# Substitutions in a nanobody directed at an ELMO domain-containing protein

The starting design was a 122-residue nanobody (VHH), modelled against a site of helices and loops on an ELMO domain-containing protein from asterids. The target sequence may represent a single domain, and numbering is sequential along each chain rather than by an antibody scheme.

Target: MGWQGSDPSTDFRGGGYVSLENLIFFAKFYLDAFQSLLHKRDGSRAEWEYPFAVAGINLSFMLVQMLDLQSGKPTTMAGIRFLEFLSEDEMAFDNLYCVAFRLMDAQWLAKRASYMEFNDVLKSTRTQLERELALEDVFSVRDLPAYNLLKR

Starting design: QVQLQESGGGLVQAGGSLRLSCAAAGRTSSVLSRGWFRQAPGKEREFVGTMDLIDGRLYYADSVKGRFIISRDNAKNTVYLQMNSLKPEDTAVYYCAAITAGGLGDESNMYWGQGTQVTVSS

Predicted starting complex, target first:
């Protein structure tokens, strides 16, 4: 995986450790989707478009920031709705992470992005997730429109 | 905050070699990937190659595979681009780039150096 052969100087501070747990969950519960992203098998593309592990770590950081999880008292719609999801599903964050990763990849393909657009695609993914979390007919992570990307 | 400084550019004859360096300073512990890009006059900046610092995997554009080699010296926080069998088509300003873990607010997760000129004469 992305961890094999890692330089000991690589920093897996709090956010990095959370990212590892998210990737393990992804591999365990959504193996086909995980493999497709790891090897970039959707469409005509190369693994160099973005490094898998770099995306995985930054998606975890983005979600923590978007949901305002460090404060424990989110004031954004996304954070408030997520806490509602979490109250009924202890794996809500893990499932949302998998959705976010698939959504980022789908946006990458749609924009015909390159390594240069990494930050732009990450921000676009955040914006789309915020939009979906605000939908009136979404009551769990499984209700998100982007959740369908995991069923493929 | 990561500052990137390229060096090693210059004029070289076709078929020759150059080695570019990219030193990183600042919050380098958050850097997850280092890459090289280039921009010829009147053209868009294009990907040359990248190194995933998590697992050491290397990626190269087809146009440079087998001729360019990315390596690193962790003690100096420096990534190198060894350019062999240079062609006039390799003439460009070469930029190094870094992707970091976790941007906050409006901060970028991606940082660029100022560039170094490589000119390959026929």
């Amino acid at each position: 995986m992305g961890w094999q052969g890692s330089d000991p100087s690589t920093d897996f501070r709090g956010g990095g450790y959370v990212s590892l747990e998210n990737l393990i969950f992804f591999a365990k519960f959504y193996l086909d989707a995980f493999q497709s992203l790891l090897h970039k098998r959707d469409g005509s593309r190369a693994e160099w478009e973005y490094p898998f592990a770099v995306a995985g770590i930054n998606l975890s950081f983005m979600l923590v920031q978007m949901l305002d999880l460090q404060s424990g008292k989110p004031t954004t719609m996304a954070g408030i709705r997520f806490l509602e999801f979490l109250s009924e599903d202890e794996m809500a964050f893990d499932n949302l992470y998998c959705v976010a990763f698939r959504l980022m990849d789908a946006q990458w393909l749609a924009k015909r992005a390159s390594y240069m657009e990494f930050n732009d695609v990450l921000k676009s993914t955040r914006t789309q997730l915020e939009r979906e979390l605000a939908l009136e007919d979404v009551f769990s992570v499984r209700d998100l429109p982007a959740y369908n990307l995991l069923k493929r | 905050q990561v500052q990137l400084q390229e060096s090693g550019g210059g004029l070289v004859q076709a078929g020759g070699s150059l080695r570019l360096s990219c030193a990183a300073a600042g919050r380098t512990s958050s850097v997850l990937s280092r890459g090289w890009f280039r921009q010829a006059p009147g053209k868009e900046r294009e990907f040359v190659g990248t190194m995933d610092l998590i697992d050491g995997r290397l990626y190269y554009a087809d146009s440079v595979k087998g001729r360019f080699i990315i390596s690193r010296d962790n003690a100096k926080n420096t990534v190198y681009l060894q350019m062999n069998s240079l062609k006039p088509e390799d003439t460009a300003v070469y930029y190094c780039a870094a992707i970091t873990a976790g941007g906050l607010g409006d901060e970028s997760n991606m940082y660029w150096g100022q560039g170094t000129q490589v000119t390959v004469s026929s």

Target Tyr115 received hydrogen bonds from binder Ser33 and Thr50 and lay against binder Phe37, Ile99 and Met110. Its neighbor Met116 was surrounded by binder Phe37, Arg45, Met110 and Trp112. CDR3 hydrogen-bonded to target Asn58 and rested against Phe61 and Gln65. Binder Leu32 and Ile54 covered a hydrophobic patch around target Val54 and Ile57, while binder Phe47 and Tyr59 met target Trp48.

Each candidate was made from the best design so far, termed the baseline, and compared with it. All structures and outcomes were computed, and none was confirmed by experiment.

## 1. S29K

S29K, in CDR1, ranked about level with the baseline and was not kept. Binder Ser29 had only grazed target Asp11 and Arg13, and the lysine likewise only brushed Asp11, while binder Tyr59 lost its packing against target Trp48. The position was probably too peripheral for a useful charge pair to form.

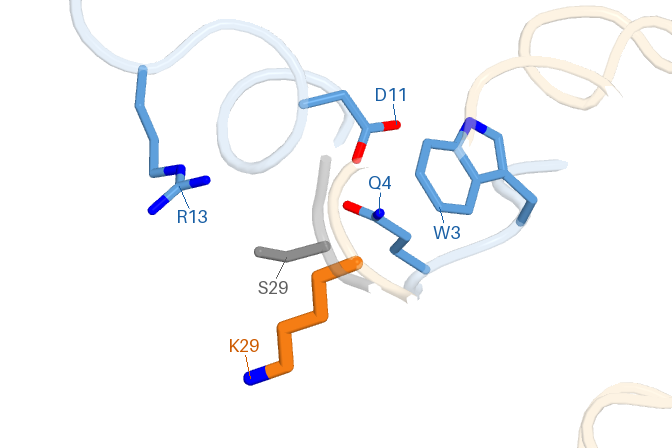
S29K is shown with target Asp11 and Arg13, the old side chain in gray, the new one in orange and target residues in blue. In every panel, a dashed line is a polar contact in that particular model; the discussion ignores those that don't recur across predictions.

## 2. I54E

The CDR2 substitution I54E was computed to be roughly neutral, and the baseline stood. Binder Ile54 had lain against target Trp3, Phe12, Ala53, Val54 and Ile57, whereas the glutamate found no lasting partner. Binder Ser33 and Ile99, however, gained backbone hydrogen bonds to target Tyr115. Either these offset the loss, or the isoleucine contributed less than its packing suggested.

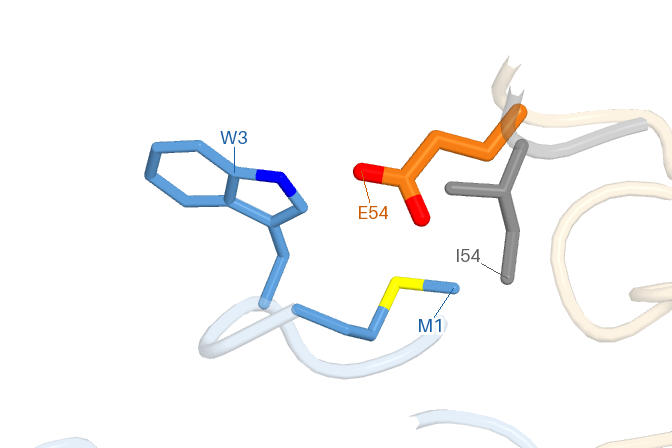
I54E is shown with target Met1 and Trp3, the old binder superimposed on the new pose.

## 3. S33A/M110D

S33A/M110D was a poorer predicted binder and was discarded. In the baseline, binder Ser33 hydrogen-bonded to target Tyr115, and binder Met110 covered target Tyr115 and Met116. The candidate could not be placed reliably, so its contacts were unknown. Removing the hydroxyl or bringing a charge against a largely nonpolar surface could each have been responsible.

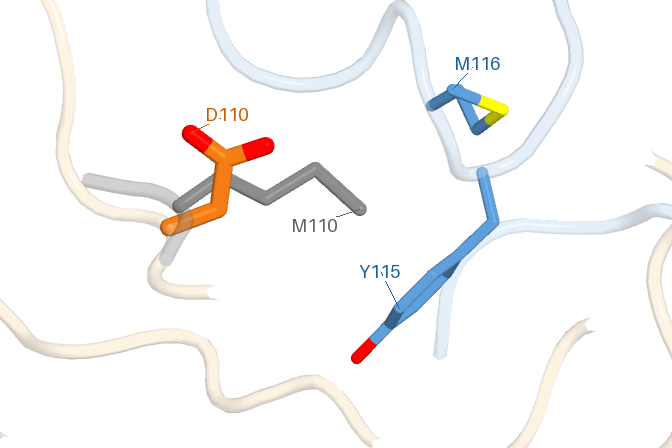
M110D is shown with target Tyr115 and Met116.

## 4. I54V/D55L

The pair I54V/D55L ranked lower and was not retained. Valine shortened the binder side chain on the hydrophobic patch, and leucine replaced an aspartate that had only skimmed target Gln4. No dependable binding geometry emerged. Since glutamate had been tolerated at position 54, suspicion fell on the change at binder Asp55, although it was not tested alone.

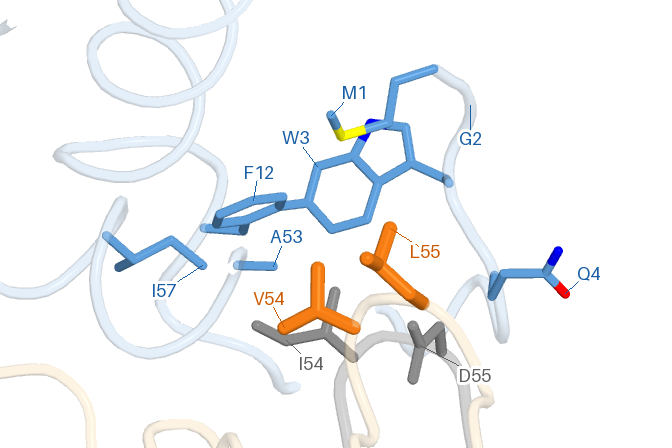
I54V/D55L is shown with target Trp3, Gln4, Phe12, Ala53 and Ile57.

## 5. S33N

S33N was computed to be favorable and became the baseline. Like the serine before it, binder Asn33 in CDR1 hydrogen-bonded to target Tyr115, and in CDR3 Gly105 gained a backbone hydrogen bond to target Gln65. An amide reaches farther than the serine hydroxyl and has separate donor and acceptor atoms, which may have allowed a better fit to the tyrosine.

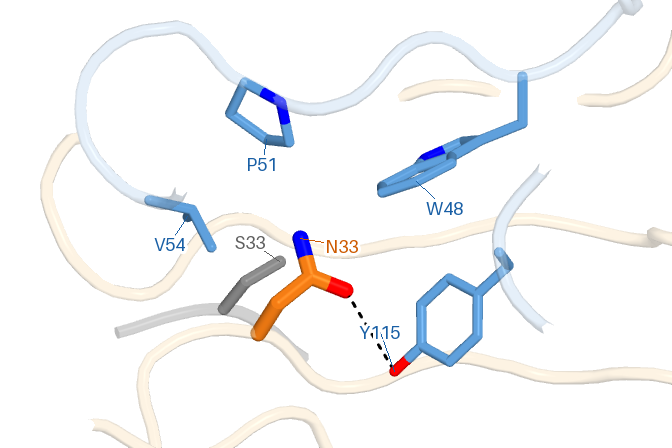
S33N is shown with target Trp48, Pro51, Val54 and Tyr115.

## 6. N33M

With N33M the design ranked lower, so the asparagine stayed. Binder Met33 made nonpolar contact with target Trp48 and Tyr115 but gave up the hydrogen bond to the latter. The added packing apparently could not replace a polar partner for the tyrosine.

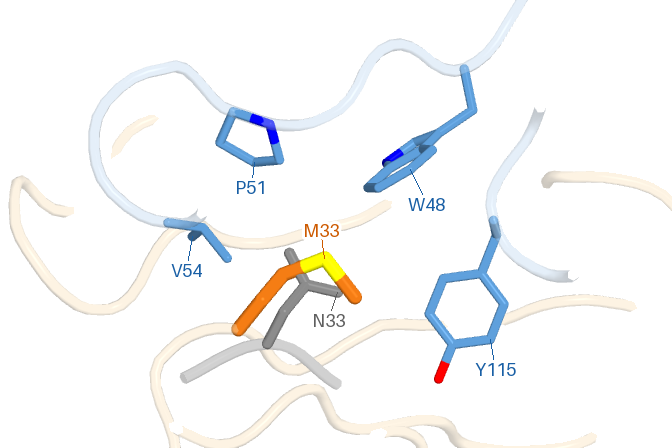
N33M is shown with target Trp48, Pro51, Val54 and Tyr115.

## 7. R57F

R57F left the ranking essentially unchanged and was not adopted. Neither arginine nor phenylalanine at this CDR2 position engaged the target consistently, which probably explains why exchanging a positive charge for an aromatic ring mattered so little.

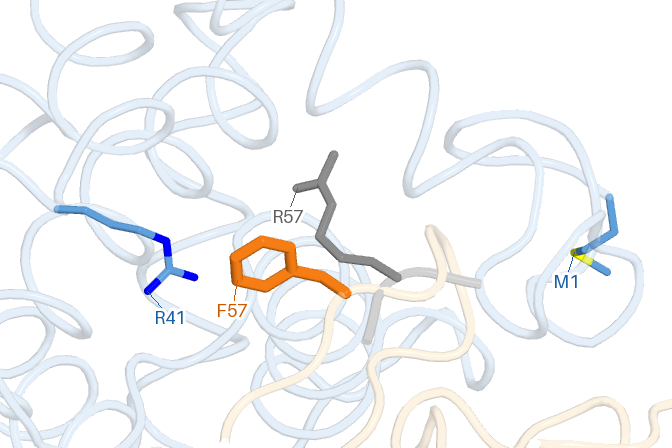
R57F is shown with target Met1 and Arg41.

## 8. N33T/S108L

N33T/S108L was a far poorer predicted binder and was dropped. Binder Asn33 had hydrogen-bonded to target Tyr115, while Ser108 in CDR3 had lain just within reach of target Asn119. The new complex was too uncertain to interpret. The short, branched threonine may have been badly placed for bonding, or the leucine may have crowded CDR3.

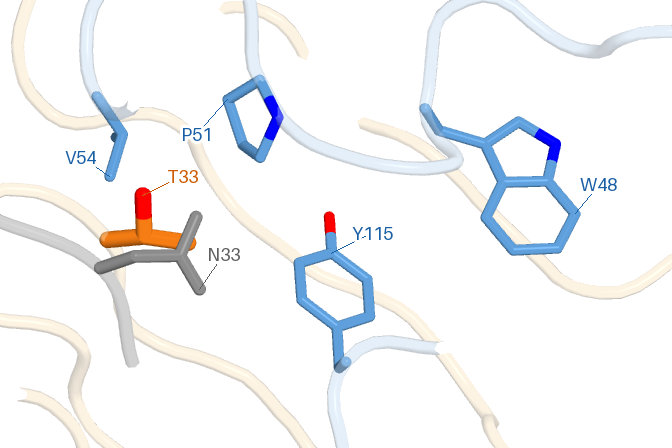
N33T is shown with target Trp48, Pro51, Val54 and Tyr115.

## 9. D52P

D52P was computed to be strongly unfavorable, leaving the baseline in place. Binder Asp52 had rested against target Pro51, and the proline variant had no trustworthy placement. Proline restricts the backbone and lacks an amide hydrogen, so it plausibly distorted CDR2.

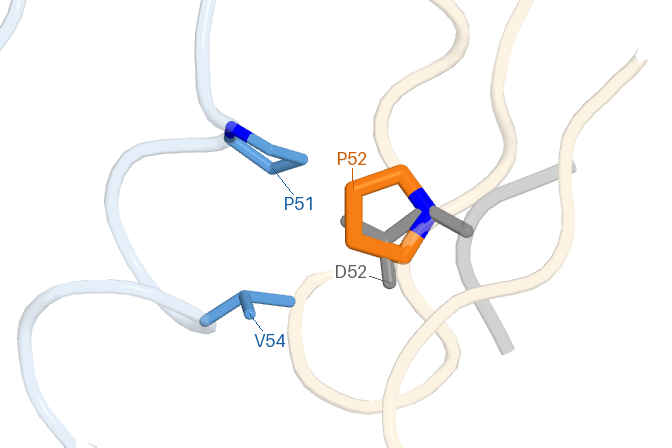
D52P is shown with target Pro51 and Val54.

## 10. L32Y/G103A

The candidate L32Y/G103A ranked far lower and was set aside. Binder Leu32 had nestled against target Phe12, Val54 and Ile57, and binder Gly103 had lightly touched target Phe61, Met62 and Gln65. No reliable arrangement was predicted afterwards. Tyrosine may have been too large for the patch, or alanine may have constrained CDR3, and the two effects could not be separated.

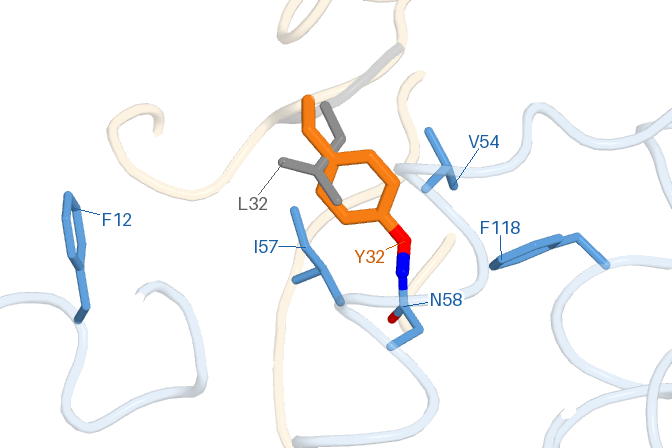
L32Y is shown with target Phe12, Val54, Ile57, Asn58 and Phe118.

## 11. L32D

L32D gave a poorer predicted binder, and the leucine was kept. Binder Asp32 still met target Val54 but lost the leucine's contacts with Phe12 and Ile57. A carboxylate offers little nonpolar surface and is costly to remove from water, which probably made it a poor match for this patch.

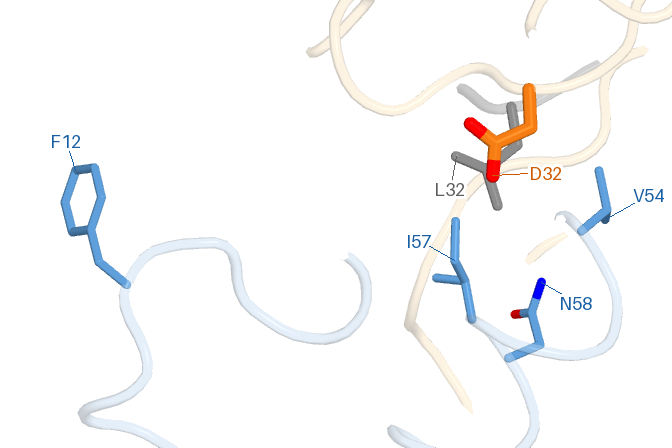
L32D is shown with target Phe12, Val54, Ile57 and Asn58.

## 12. M110L

M110L, in CDR3, ranked higher and was carried forward. Binder Met110 had by now been contacting target Tyr115, Met116, Phe118 and Asn119, whereas leucine met only Tyr115 and Met116. The backbone hydrogen bond from binder Gly105 to target Gln65 also disappeared. The contacts therefore did not explain the gain, although the less flexible leucine may have been cheaper to fix in place.

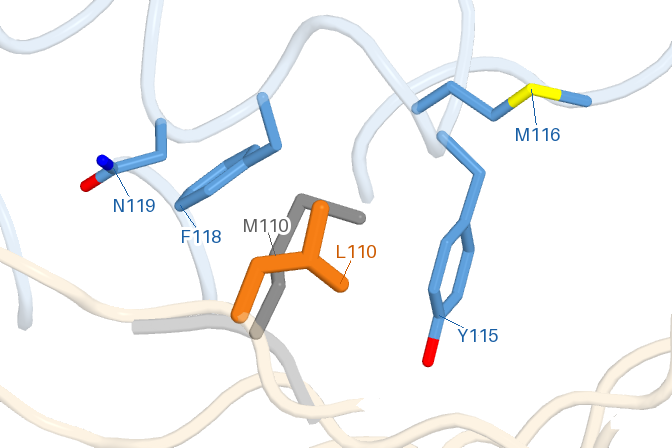
M110L is shown with target Tyr115, Met116, Phe118 and Asn119.

## 13. I54F/D55Y

I54F/D55Y was computed to be highly unfavorable and was not kept. Binder Ile54 had contacted target Trp3, Ala53 and Val54, while phenylalanine contacted Ala53 and Ile57. Binder Tyr55 reached target Ala53, where the aspartate had made no stable contact. Elsewhere, binder Ile99 gained packing against target Val54, but binder Phe37 parted from target Met116. The aromatic rings may have shifted the nanobody at the expense of its framework contact.

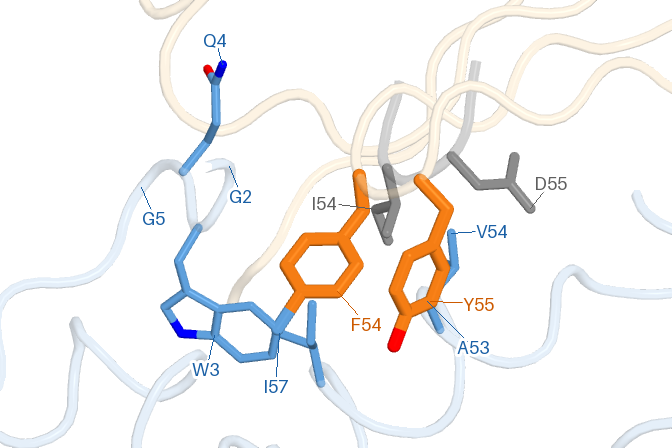
I54F/D55Y is shown with target Trp3, Ala53, Val54 and Ile57.

## 14. I54V/D55I

I54V/D55I ranked far lower, and the baseline was unchanged. Binder Val54 lay against target Ala53 and Ile57, having lost the isoleucine's contacts with target Trp3 and Val54, and binder Ile55 scarcely reached target Ala53. Every hydrophobic replacement of binder Asp55 had thus accompanied a decline, suggesting that the aspartate helped the loop's shape or solvation. Position 54 had changed each time too, so this remained an inference.

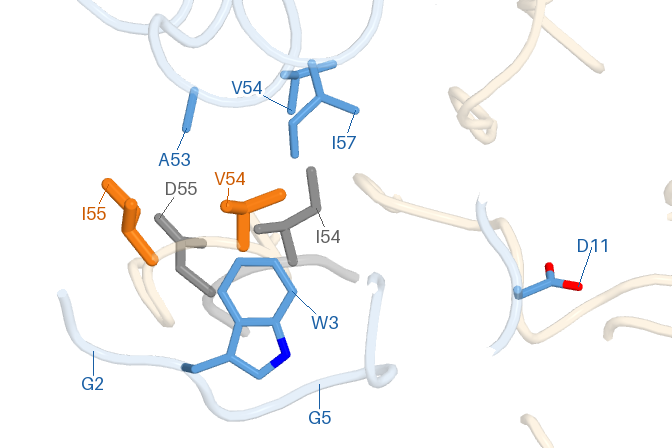
I54V/D55I is shown with target Trp3, Ala53, Val54 and Ile57.

## 15. G102N

The G102N candidate was a poorer predicted binder and was discarded. Binder Asn102 preserved the glycine's backbone hydrogen bond to target Asn58, and binder Leu104 gained contact with target Lys123. These contacts did not account for the decline, but CDR3 may have relied on the conformational freedom of glycine.

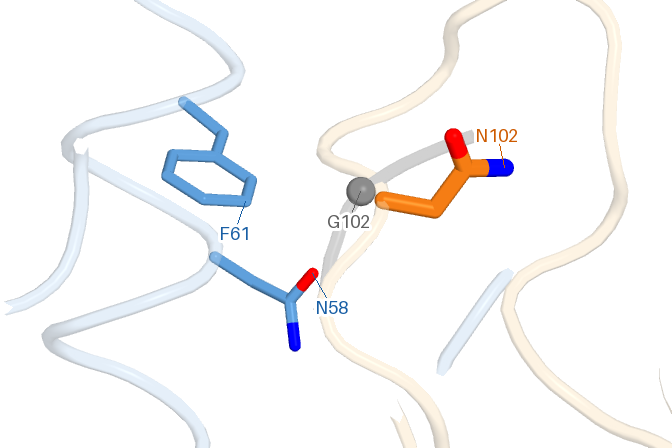
G102N is shown with target Asn58 and Phe61.

## 16. V31I/Y59Q

V31I/Y59Q was a better predicted binder and became the baseline. Binder position 31 had no persistent target contact as either valine or isoleucine. Binder Tyr59 had by this stage only brushed target Trp48, whereas glutamine lay against that ring and hydrogen-bonded to the backbone of target Glu49. The flexible amide offered a plausible explanation, but neither substitution was tested alone, so the gain belonged to the pair.

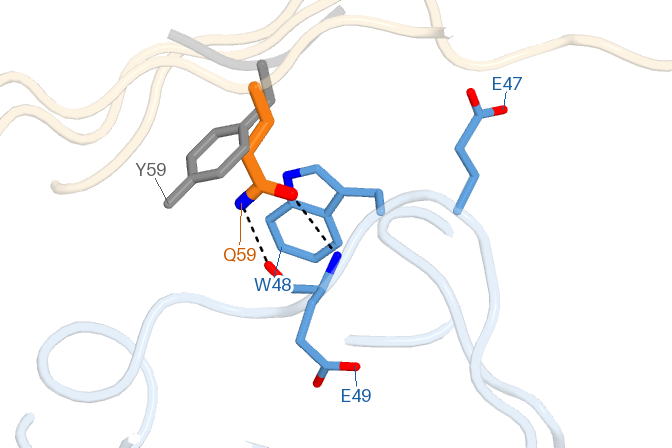
Y59Q is shown with target Glu47, Trp48 and Glu49.

## 17. S29E/G105L

S29E/G105L ranked on a par with the baseline and was not adopted. Binder Glu29 made glancing contact with target Arg13, where the serine had lacked a regular partner. Binder Leu105 skimmed target Gln65, as the glycine had, and also Arg126. Both side chains seemed too marginal for their charge or bulk to count.

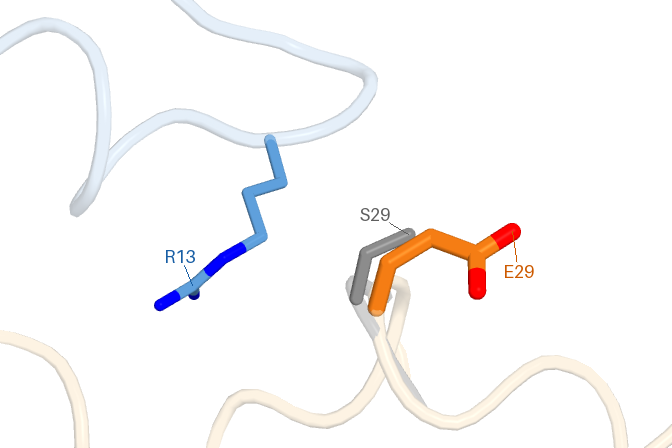
S29E is shown with target Arg13.

## The final design and the preferences of the target

The best design was candidate 16, which carried V31I/S33N/Y59Q/M110L. It ranked far higher than the start, and its interface was predicted with moderate confidence.

Final design: QVQLQESGGGLVQAGGSLRLSCAAAGRTSSILNRGWFRQAPGKEREFVGTMDLIDGRLQYADSVKGRFIISRDNAKNTVYLQMNSLKPEDTAVYYCAAITAGGLGDESNLYWGQGTQVTVSS

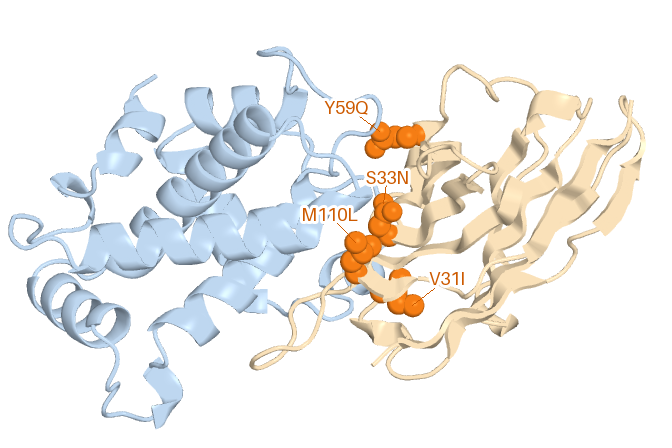
The final complex is shown with the target in pale blue, the binder in pale orange and the side chains that differ from the start as orange spheres.

The predictions favored a binder built around target Tyr115 and Met116. At binder position 33 they preferred a hydrogen-bonding asparagine to serine or methionine, and at 110 leucine to methionine, supported by the unvaried Phe37, Ile99 and Trp112. Binder Leu32 suited the nonpolar patch at target Val54 and Ile57. CDR3 held target Asn58 and Gln65 largely through backbone hydrogen bonds, with glycine preferred to asparagine at binder position 102. Binder Gln59, favored together with Ile31, engaged the target loop at Trp48 and Glu49.

The changes tried at binder positions 29, 57 and 105 offered little, as did glutamate at 54. The predictions argued against aspartate at 32, proline at 52, and hydrophobic replacements of Ile54 and Asp55 together. They also cautioned against tyrosine at 32 and a negative charge at 110, although each was seen only alongside another substitution.